How does a binder grip a surface that mixes oily groups with charges of both signs? On this bacterial DUF4326 domain-containing protein, the site joins a loop bearing aspartates, a proline and a tryptophan to a helix where nonpolar side chains sit among charged ones. A binder has to cover the nonpolar parts without stranding charges away from water.

Target sequence: MPQRIQRKRTAGWRMPEGAVYVGRPSVYGNPFRAGVDYCWPTIRCGTTPQEVVAAFRNWIGQDTLDPWVCDRGLIVAHVKLKAALDRGDLRGRDLCCWCPLDQPCHADVLLRIANEGDQS

Starting design, an 85-residue minibinder: SEEEKDEMAYKMLKKRIELFLVYIEALKEYPSKRDIIKVLKHIKRAVKEMHEMIKKVKNKRNRRELFRLLRELKRKSKELLKEVQ

Structure prediction before any mutation:
Amino acid sequence: MPQRIQRKRTAGWRMPEGAVYVGRPSVYGNPFRAGVDYCWPTIRCGTTPQEVVAAFRNWIGQDTLDPWVCDRGLIVAHVKLKAALDRGDLRGRDLCCWCPLDQPCHADVLLRIANEGDQS
Amino acid sequence: SEEEKDEMAYKMLKKRIELFLVYIEALKEYPSKRDIIKVLKHIKRAVKEMHEMIKKVKNKRNRRELFRLLRELKRKSKELLKEVQ
């Protein structure tokens, strides 16, 4: 069962073989930052980890970004991340990020999306 | 003021059209034709909506610029749709 792994700064820590780093500056990174407002449509990114992850969830859950108009970077990142997810790059992989395991993380959203089965 | 509201509407419409043009350019590198078509369908709906909004822009020079930009968006959308079909 794929799991979320916390990356550590301690000496000797190594990312487990087969795990994927999904923090910045990877294509899988969460573009939303605490305390930053993104518009249109209004995406309110409060100060809590829950709010930042909710913004990421809403954003990546859209098939299209309409009426999203205020941030060029969010549009480009969305196209790139959707493409990577469609390739299946994260399917079955443990996902590694700096977030403590007892805190919400966008990696939880990626785990769900990446491991939803395609039906044919 | 009415003039300030008109200028704000113009700036918002211009920014939205310009961001859709960015979106079309980014989609040229996207591998899924089905997903590109979904975005282009949404842009087509937005173009129709913005057409009606641009009609209400009172400043004549701003309104002309917006229609020119909207025509460019329509043209780029049709070109990409042709490439992926």

All structures and binding effects here are computed estimates that only experiments could confirm. Each round makes substitutions in the binder and compares the result with the reference, the best design so far.

## Round 1

Are V22Q, Y23S and Y30V together predicted to raise, lower or preserve binding?

They are predicted to lower it greatly, and the variant has no reliable pose. In the reference, binder V22 rests on target R72, Y23 covers target L65, I75 and V79, and Y30 meets target V79, K82 and A83. Removing both aromatic rings probably strips away too much contact surface.

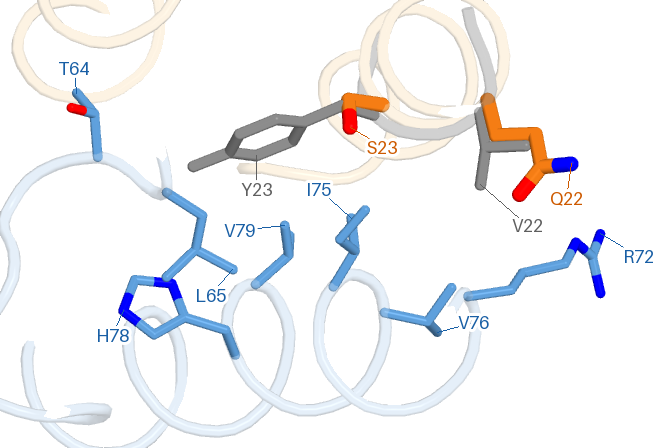
Y23S and V22Q are laid onto the reference pose near target L65, R72, I75 and V79, with old side chains gray, new ones orange and target residues blue. These views use one predicted model apiece and draw its polar contacts as dashes; the text goes by what most predictions agree on, which may be fewer bonds.

## Round 2

Is predicted binding diminished in the F20L, Y23W, K38R variant?

Yes, severely, with no dependable placement on the target. Binder F20 only grazes target D66, and arginine keeps the charge that K38 offers target D63. Suspicion falls on Y23W, since tryptophan is bulkier and lacks the hydroxyl that presumably makes tyrosine's hydrogen bond to the target's L65 backbone.

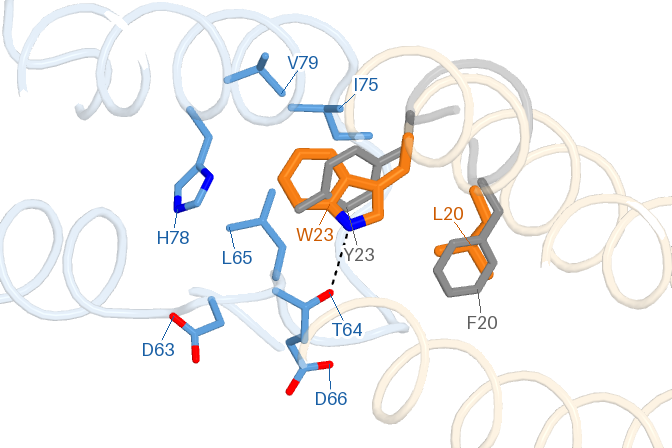
Y23W and F20L appear beside target L65, D66, I75 and V79.

## Round 3

Does the K15N, Y23I variant enhance predicted binding?

No, the prediction is far weaker, and the pose is uncertain. Binder K15 has no lasting target contact to lose, which again suggests position 23. Isoleucine is nonpolar enough for the patch, but shorter than tyrosine and unable to hydrogen-bond through its side chain.

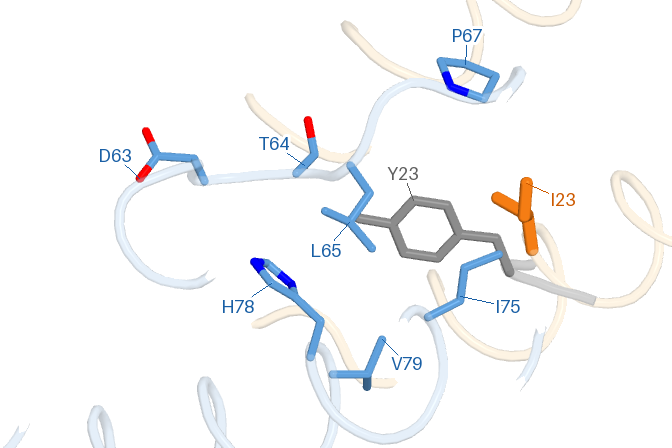
Y23I is shown among target L65, P67, I75 and V79.

## Round 4

True or false: F20L with V39A changes predicted binding very little.

False; predicted binding deteriorates. Binder L20 reaches target P67 and A39 still touches target T64, but the pose shifts. Binder R16 trades its salt bridge with target D66 for a hydrogen bond to the target's W68 backbone, and binder Y30 moves off target A83 and picks up T64. The smaller side chains may let the binder settle less favorably.

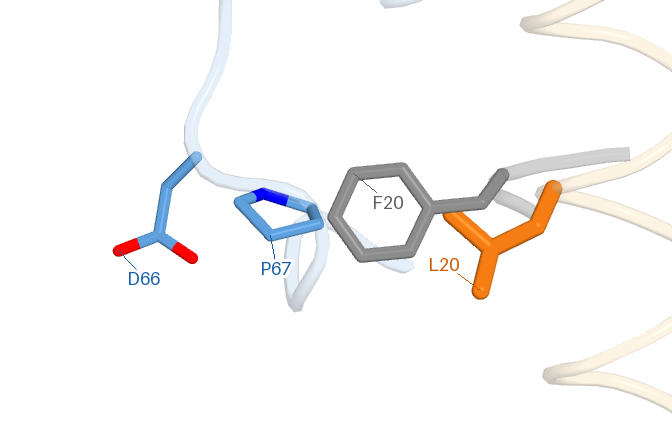
F20L is drawn with target D66 and P67.

## Round 5

Should F20M and Y23K be expected to raise, lower or preserve binding?

Expect a large drop, with no trustworthy pose. Methionine keeps binder position 20 nonpolar, but lysine puts a charge where Y23 meets the target's L65, I75 and V79. Burying that charge would likely be costly.

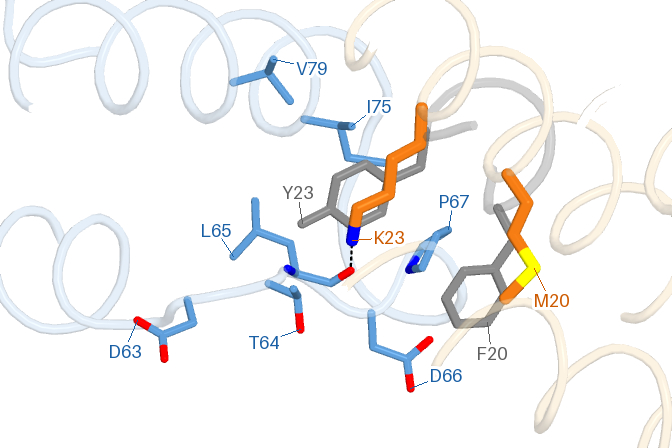
Y23K and F20M are shown near target L65, D66, I75 and V79.

## Round 6

Do L19Q and Y30Q diminish modelled binding?

Yes, sharply, and no convincing complex emerges. Binder L19 lies against target R72, while Y30 covers target V79, K82 and A83. Y23 is intact here, so it is apparently not enough alone: polar amides probably make poor replacements for the packing on either side.

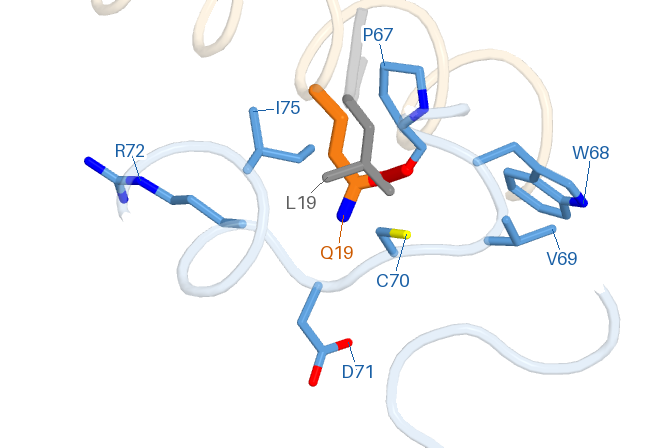
L19Q appears with target P67, R72 and I75.

## Round 7

Does combining L19K, Y23F and K38R enhance computed binding?

No, computed binding falls steeply and the pose is unresolved. Phenylalanine keeps the ring of binder Y23 but drops its hydroxyl, while lysine at binder position 19 would bring a positive charge toward target R72. Either could be responsible, so the hydroxyl's own worth stays unknown.

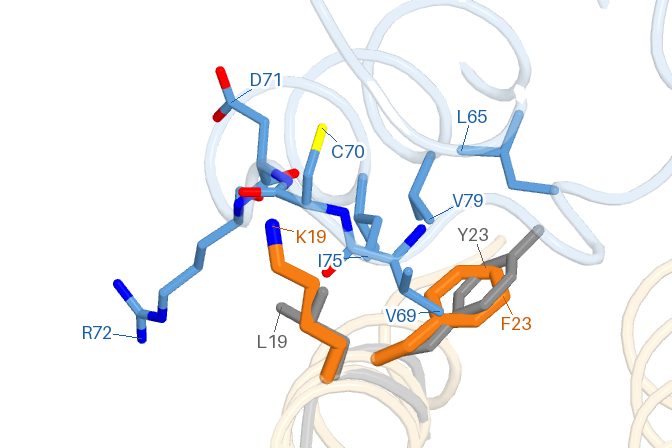
Y23F and L19K are overlaid on the reference pose near target L65, R72 and I75.

## Round 8

True or false: L19M, V22N and D35A leave predicted binding almost unchanged.

False; predicted binding improves, and this variant becomes the reference. Binder M19 packs against target P67 where leucine met R72, and N22 only brushes target R72. Alanine removes the binder's D35 charge from beside target D86, plausibly easing repulsion. Nearby, binder S32 gains contact with target A83 and a hydrogen bond to D86, while binder Y30 moves from target V79, K82 and A83 to K80. No single substitution can take the credit.

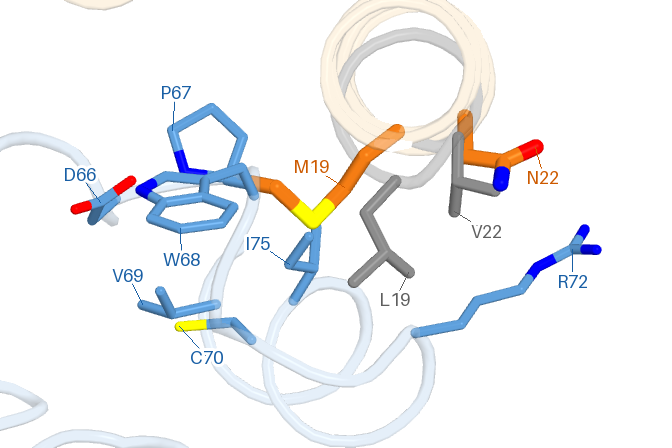
L19M and V22N are drawn near target P67, R72 and I75.

## Round 9

Do N22V and A35N raise, lower or preserve predicted binding?

They raise it in the prediction, and both are carried forward with M19. Restoring valine at binder position 22 restores packing on target R72, whose long stem can accept a nonpolar neighbor. Binder N35 reaches target K82, where alanine had no stable contact. Asparagine offers roughly aspartate's shape without its charge, which may suit a position near target D86.

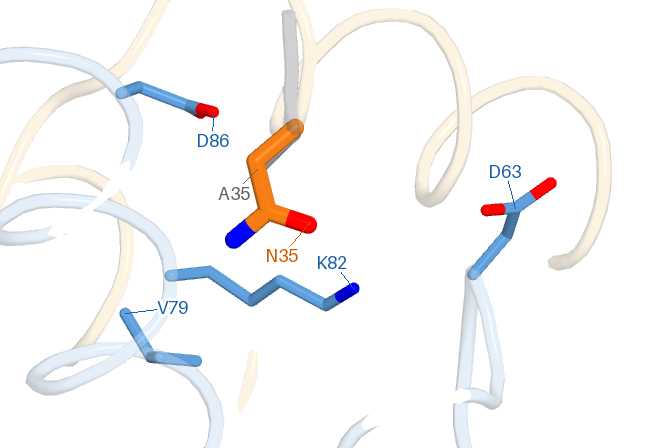
A35N is shown with target V79, K82 and D86.

## Round 10

Is binding expected to be diminished by R16W and H42S?

Yes, the model shows a decline. Binder W16 lies on target P67 and W68 but cannot keep arginine's salt bridge to D66. Binder H42 had packed on target T64 and D66 and hydrogen-bonded to the latter, whereas serine hardly reaches T64. Losing both partners of that aspartate, along with histidine's bulk, may explain the decline.

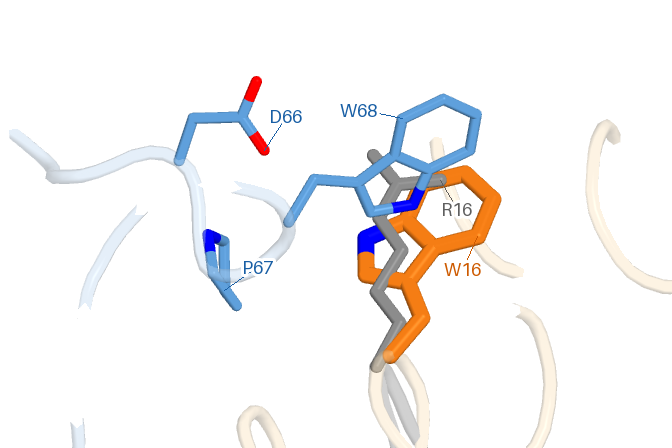
R16W appears beside target D66, P67 and W68.

## Round 11

Does the R16L, V22I, H42F variant enhance modelled binding?

No, modelled binding is about the same, and the reference stands. Binder L16 packs on target P67 and W68, I22 stays on target R72, and F42 covers target T64, D66 and P67. The salt bridge and hydrogen bond to target D66 both disappear, so nonpolar packing seems able to compensate.

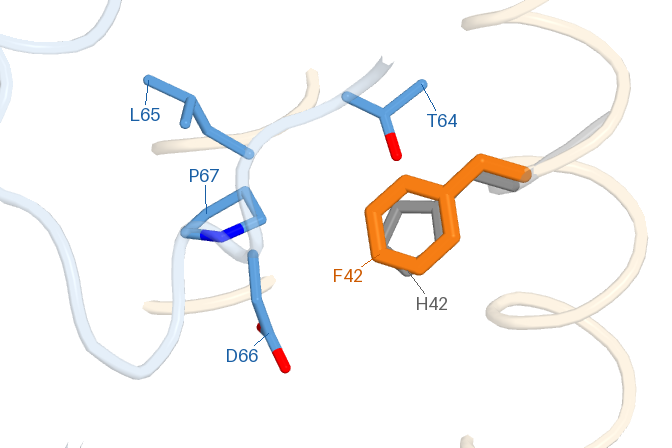
H42F is drawn against target T64, D66 and P67.

## Round 12

True or false: R16F, M19V and F20R have little effect on computed binding.

False; computed binding worsens. Binder M19 now spans target P67, R72 and I75 in the reference, but the shorter valine reaches only I75. Binder R20 largely gives up phenylalanine's contact with target P67, and F16 keeps target W68 without the salt bridge. Binder H42 also leaves target D66. This time, little new packing appears to offset the losses.

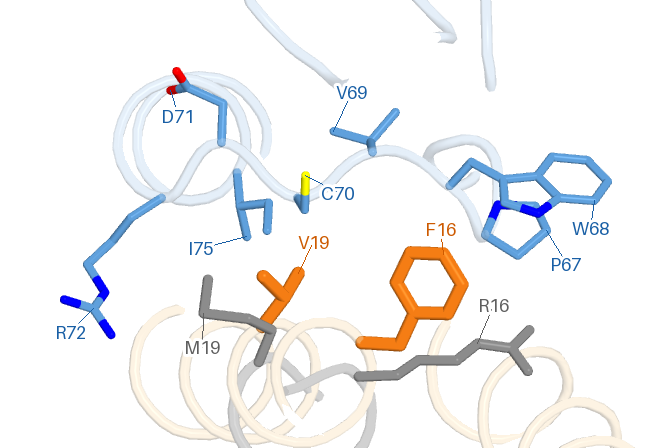
M19V and R16F are shown near target P67, W68, R72 and I75.

## Round 13

Are M19L and Y23I predicted to raise, lower or preserve binding?

The prediction is much lower. Binder L19 keeps target P67 and R72 but loses I75. Binder I23 touches target P67 and I75, giving up L65, V79 and the backbone hydrogen bond. Leucine served at position 19 in the starting design, so the missing tyrosine, which links the target's loop and helix, is the likelier cause.

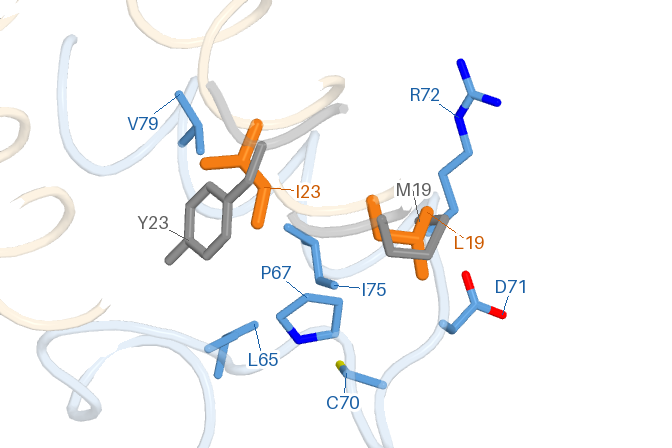
Y23I and M19L appear among target L65, P67, R72, I75 and V79.

## Round 14

Is predicted binding diminished with R16L and V22I alone?

No, it is predicted to hold about level, so the reference is kept. Binder L16 again trades the salt bridge for packing on target P67, while retaining W68, and I22 stays on target R72. Binder H42 loses target D66 too, suggesting that these polar links are replaceable. The similar outcome in round 11 implies that H42F adds little there.

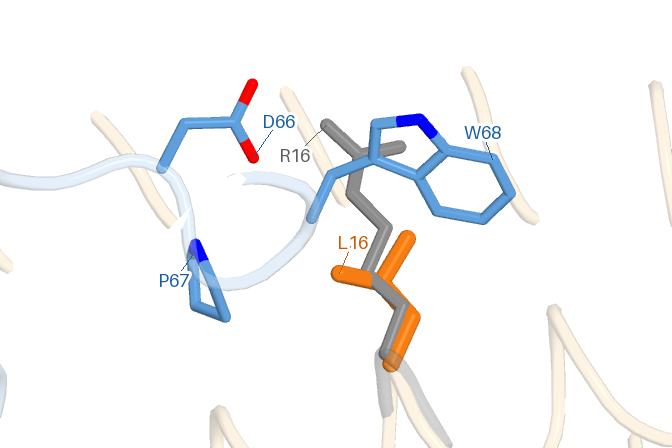
R16L is drawn with target D66, P67 and W68.

## Round 15

Do R16K, F20L and L27D enhance expected binding?

No, they are expected to reduce it. Binder K16 touches target P67 but, despite its charge, keeps neither the D66 salt bridge nor the W68 contact. Binder L20 falls away from target P67, and D27 sets a carboxylate against nonpolar target V79, a spot that probably suits leucine better.

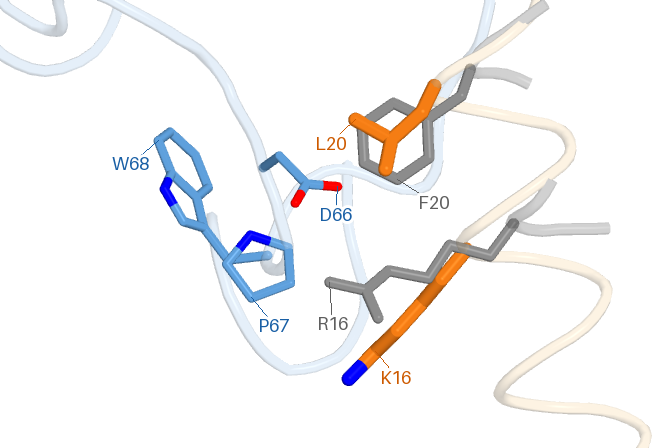
R16K and F20L are shown beside target D66, P67 and W68.

## Round 16

True or false: A26L with V39T barely changes modelled binding.

True in the model, and neither is adopted. Binder L26 adds target V76 to alanine's contact with V79, and T39, similar in shape to valine, stays on target T64. Binder R34 gains a salt bridge to target D63 while binder N35 leaves target K82, so gains and losses may cancel.

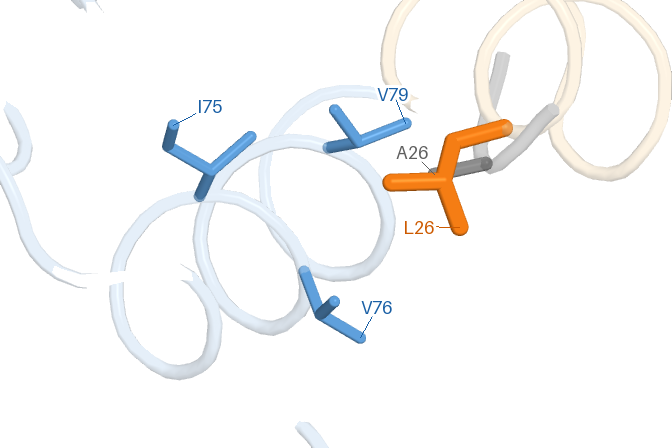
A26L appears with target I75, V76 and V79.

## Round 17

Do K76R and S77A raise, lower or preserve computed binding?

They roughly preserve it in the computation, leaving the reference in place. Both sit on the binder's third helix, with no persistent target contact before or after. Binder H42 gains a hydrogen bond to target T64, without evident benefit.

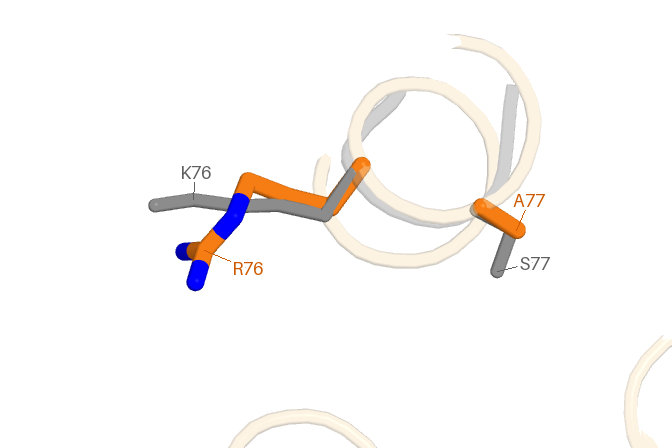
Binder K76R and S77A are shown, with no target residue near enough to draw.

## Round 18

Is modelled binding diminished in the A26I, H42K variant?

Yes, modelled binding is weaker. Binder I26 touches target I75, V76 and V79, and K42 lies along target T64, L65 and D66 without histidine's hydrogen bond. The contacts do not clearly explain the result, since packing broadens and that bond is dispensable in round 14. Crowding by the branched isoleucine or partial burial of the lysine is possible.

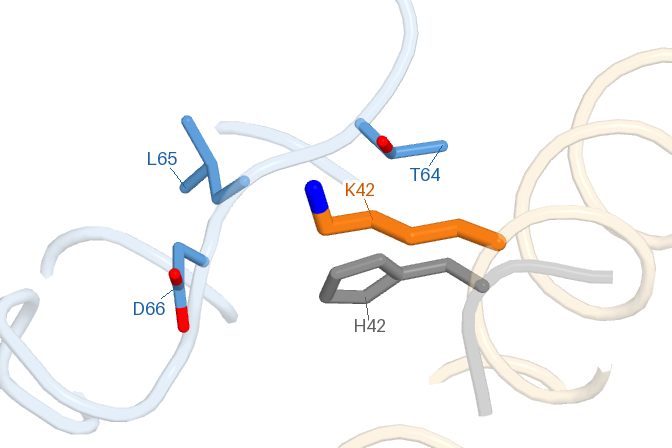
H42K is drawn near target T64, L65 and D66.

## Round 19

Does F20D with P31S enhance predicted binding?

No, predicted binding is greatly reduced. Binder D20 abandons phenylalanine's packing on target P67, while S31, like the proline before it, only skims the target helix. Binder R16 loses its salt bridge, and M19 slips off target P67 and R72. A new negative charge near target D66 plausibly unsettles this region.

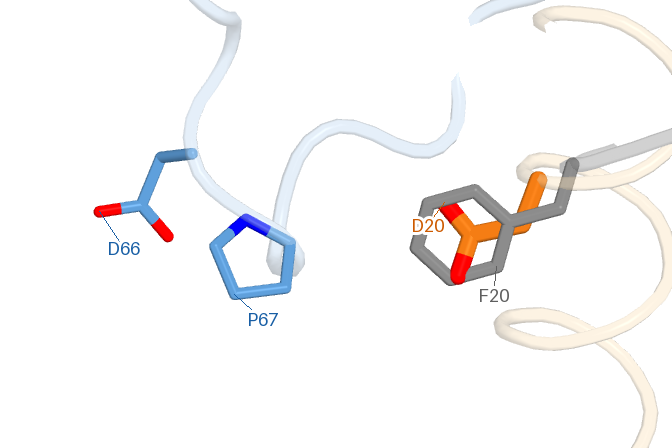
F20D is shown with target D66 and P67.

## What does this target want?

The best design comes from round 9 and differs from the start only by L19M and D35N. Its predicted binding is far better, and its interface is modelled with confidence.

Final sequence: SEEEKDEMAYKMLKKRIEMFLVYIEALKEYPSKRNIIKVLKHIKRAVKEMHEMIKKVKNKRNRRELFRLLRELKRKSKELLKEVQ

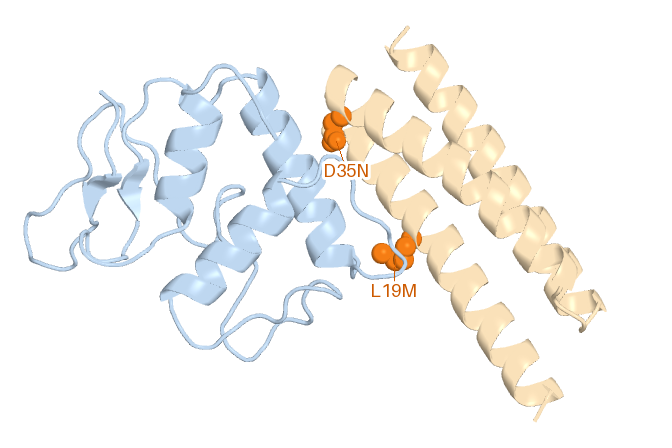
The final complex shows the target in pale blue and the binder in pale orange, with side chains that differ from the start as orange spheres.

The predictions favor a nonpolar strip on the binder's first helix, centered on Y23, which covers target L65, I75 and V79 and hydrogen-bonds to the L65 backbone. Every variant replacing it fares far worse, though always alongside other substitutions. Around it, they favor flexible M19 across target P67, R72 and I75, aromatic F20 on P67, valine or isoleucine at 22 against R72, and nonpolar residues at 26 and 27 over V79. Tyrosine is also the safest choice at binder position 30.

At the edges, the modelled binder meets the target's aspartates with polar partners: K38 for D63, R16 and H42 for D66, and S32 and R34 for D86. Binder V39 rests on target T64, and neutral N35 on target K82. Leucine at 16 and phenylalanine at 42 appear tolerated, probably because they supply packing instead.

The predictions argue against putting charges in the nonpolar strip, shrinking its large side chains, or placing acidic residues near target D66 and D86. Extra contacts alone bring no assured gain.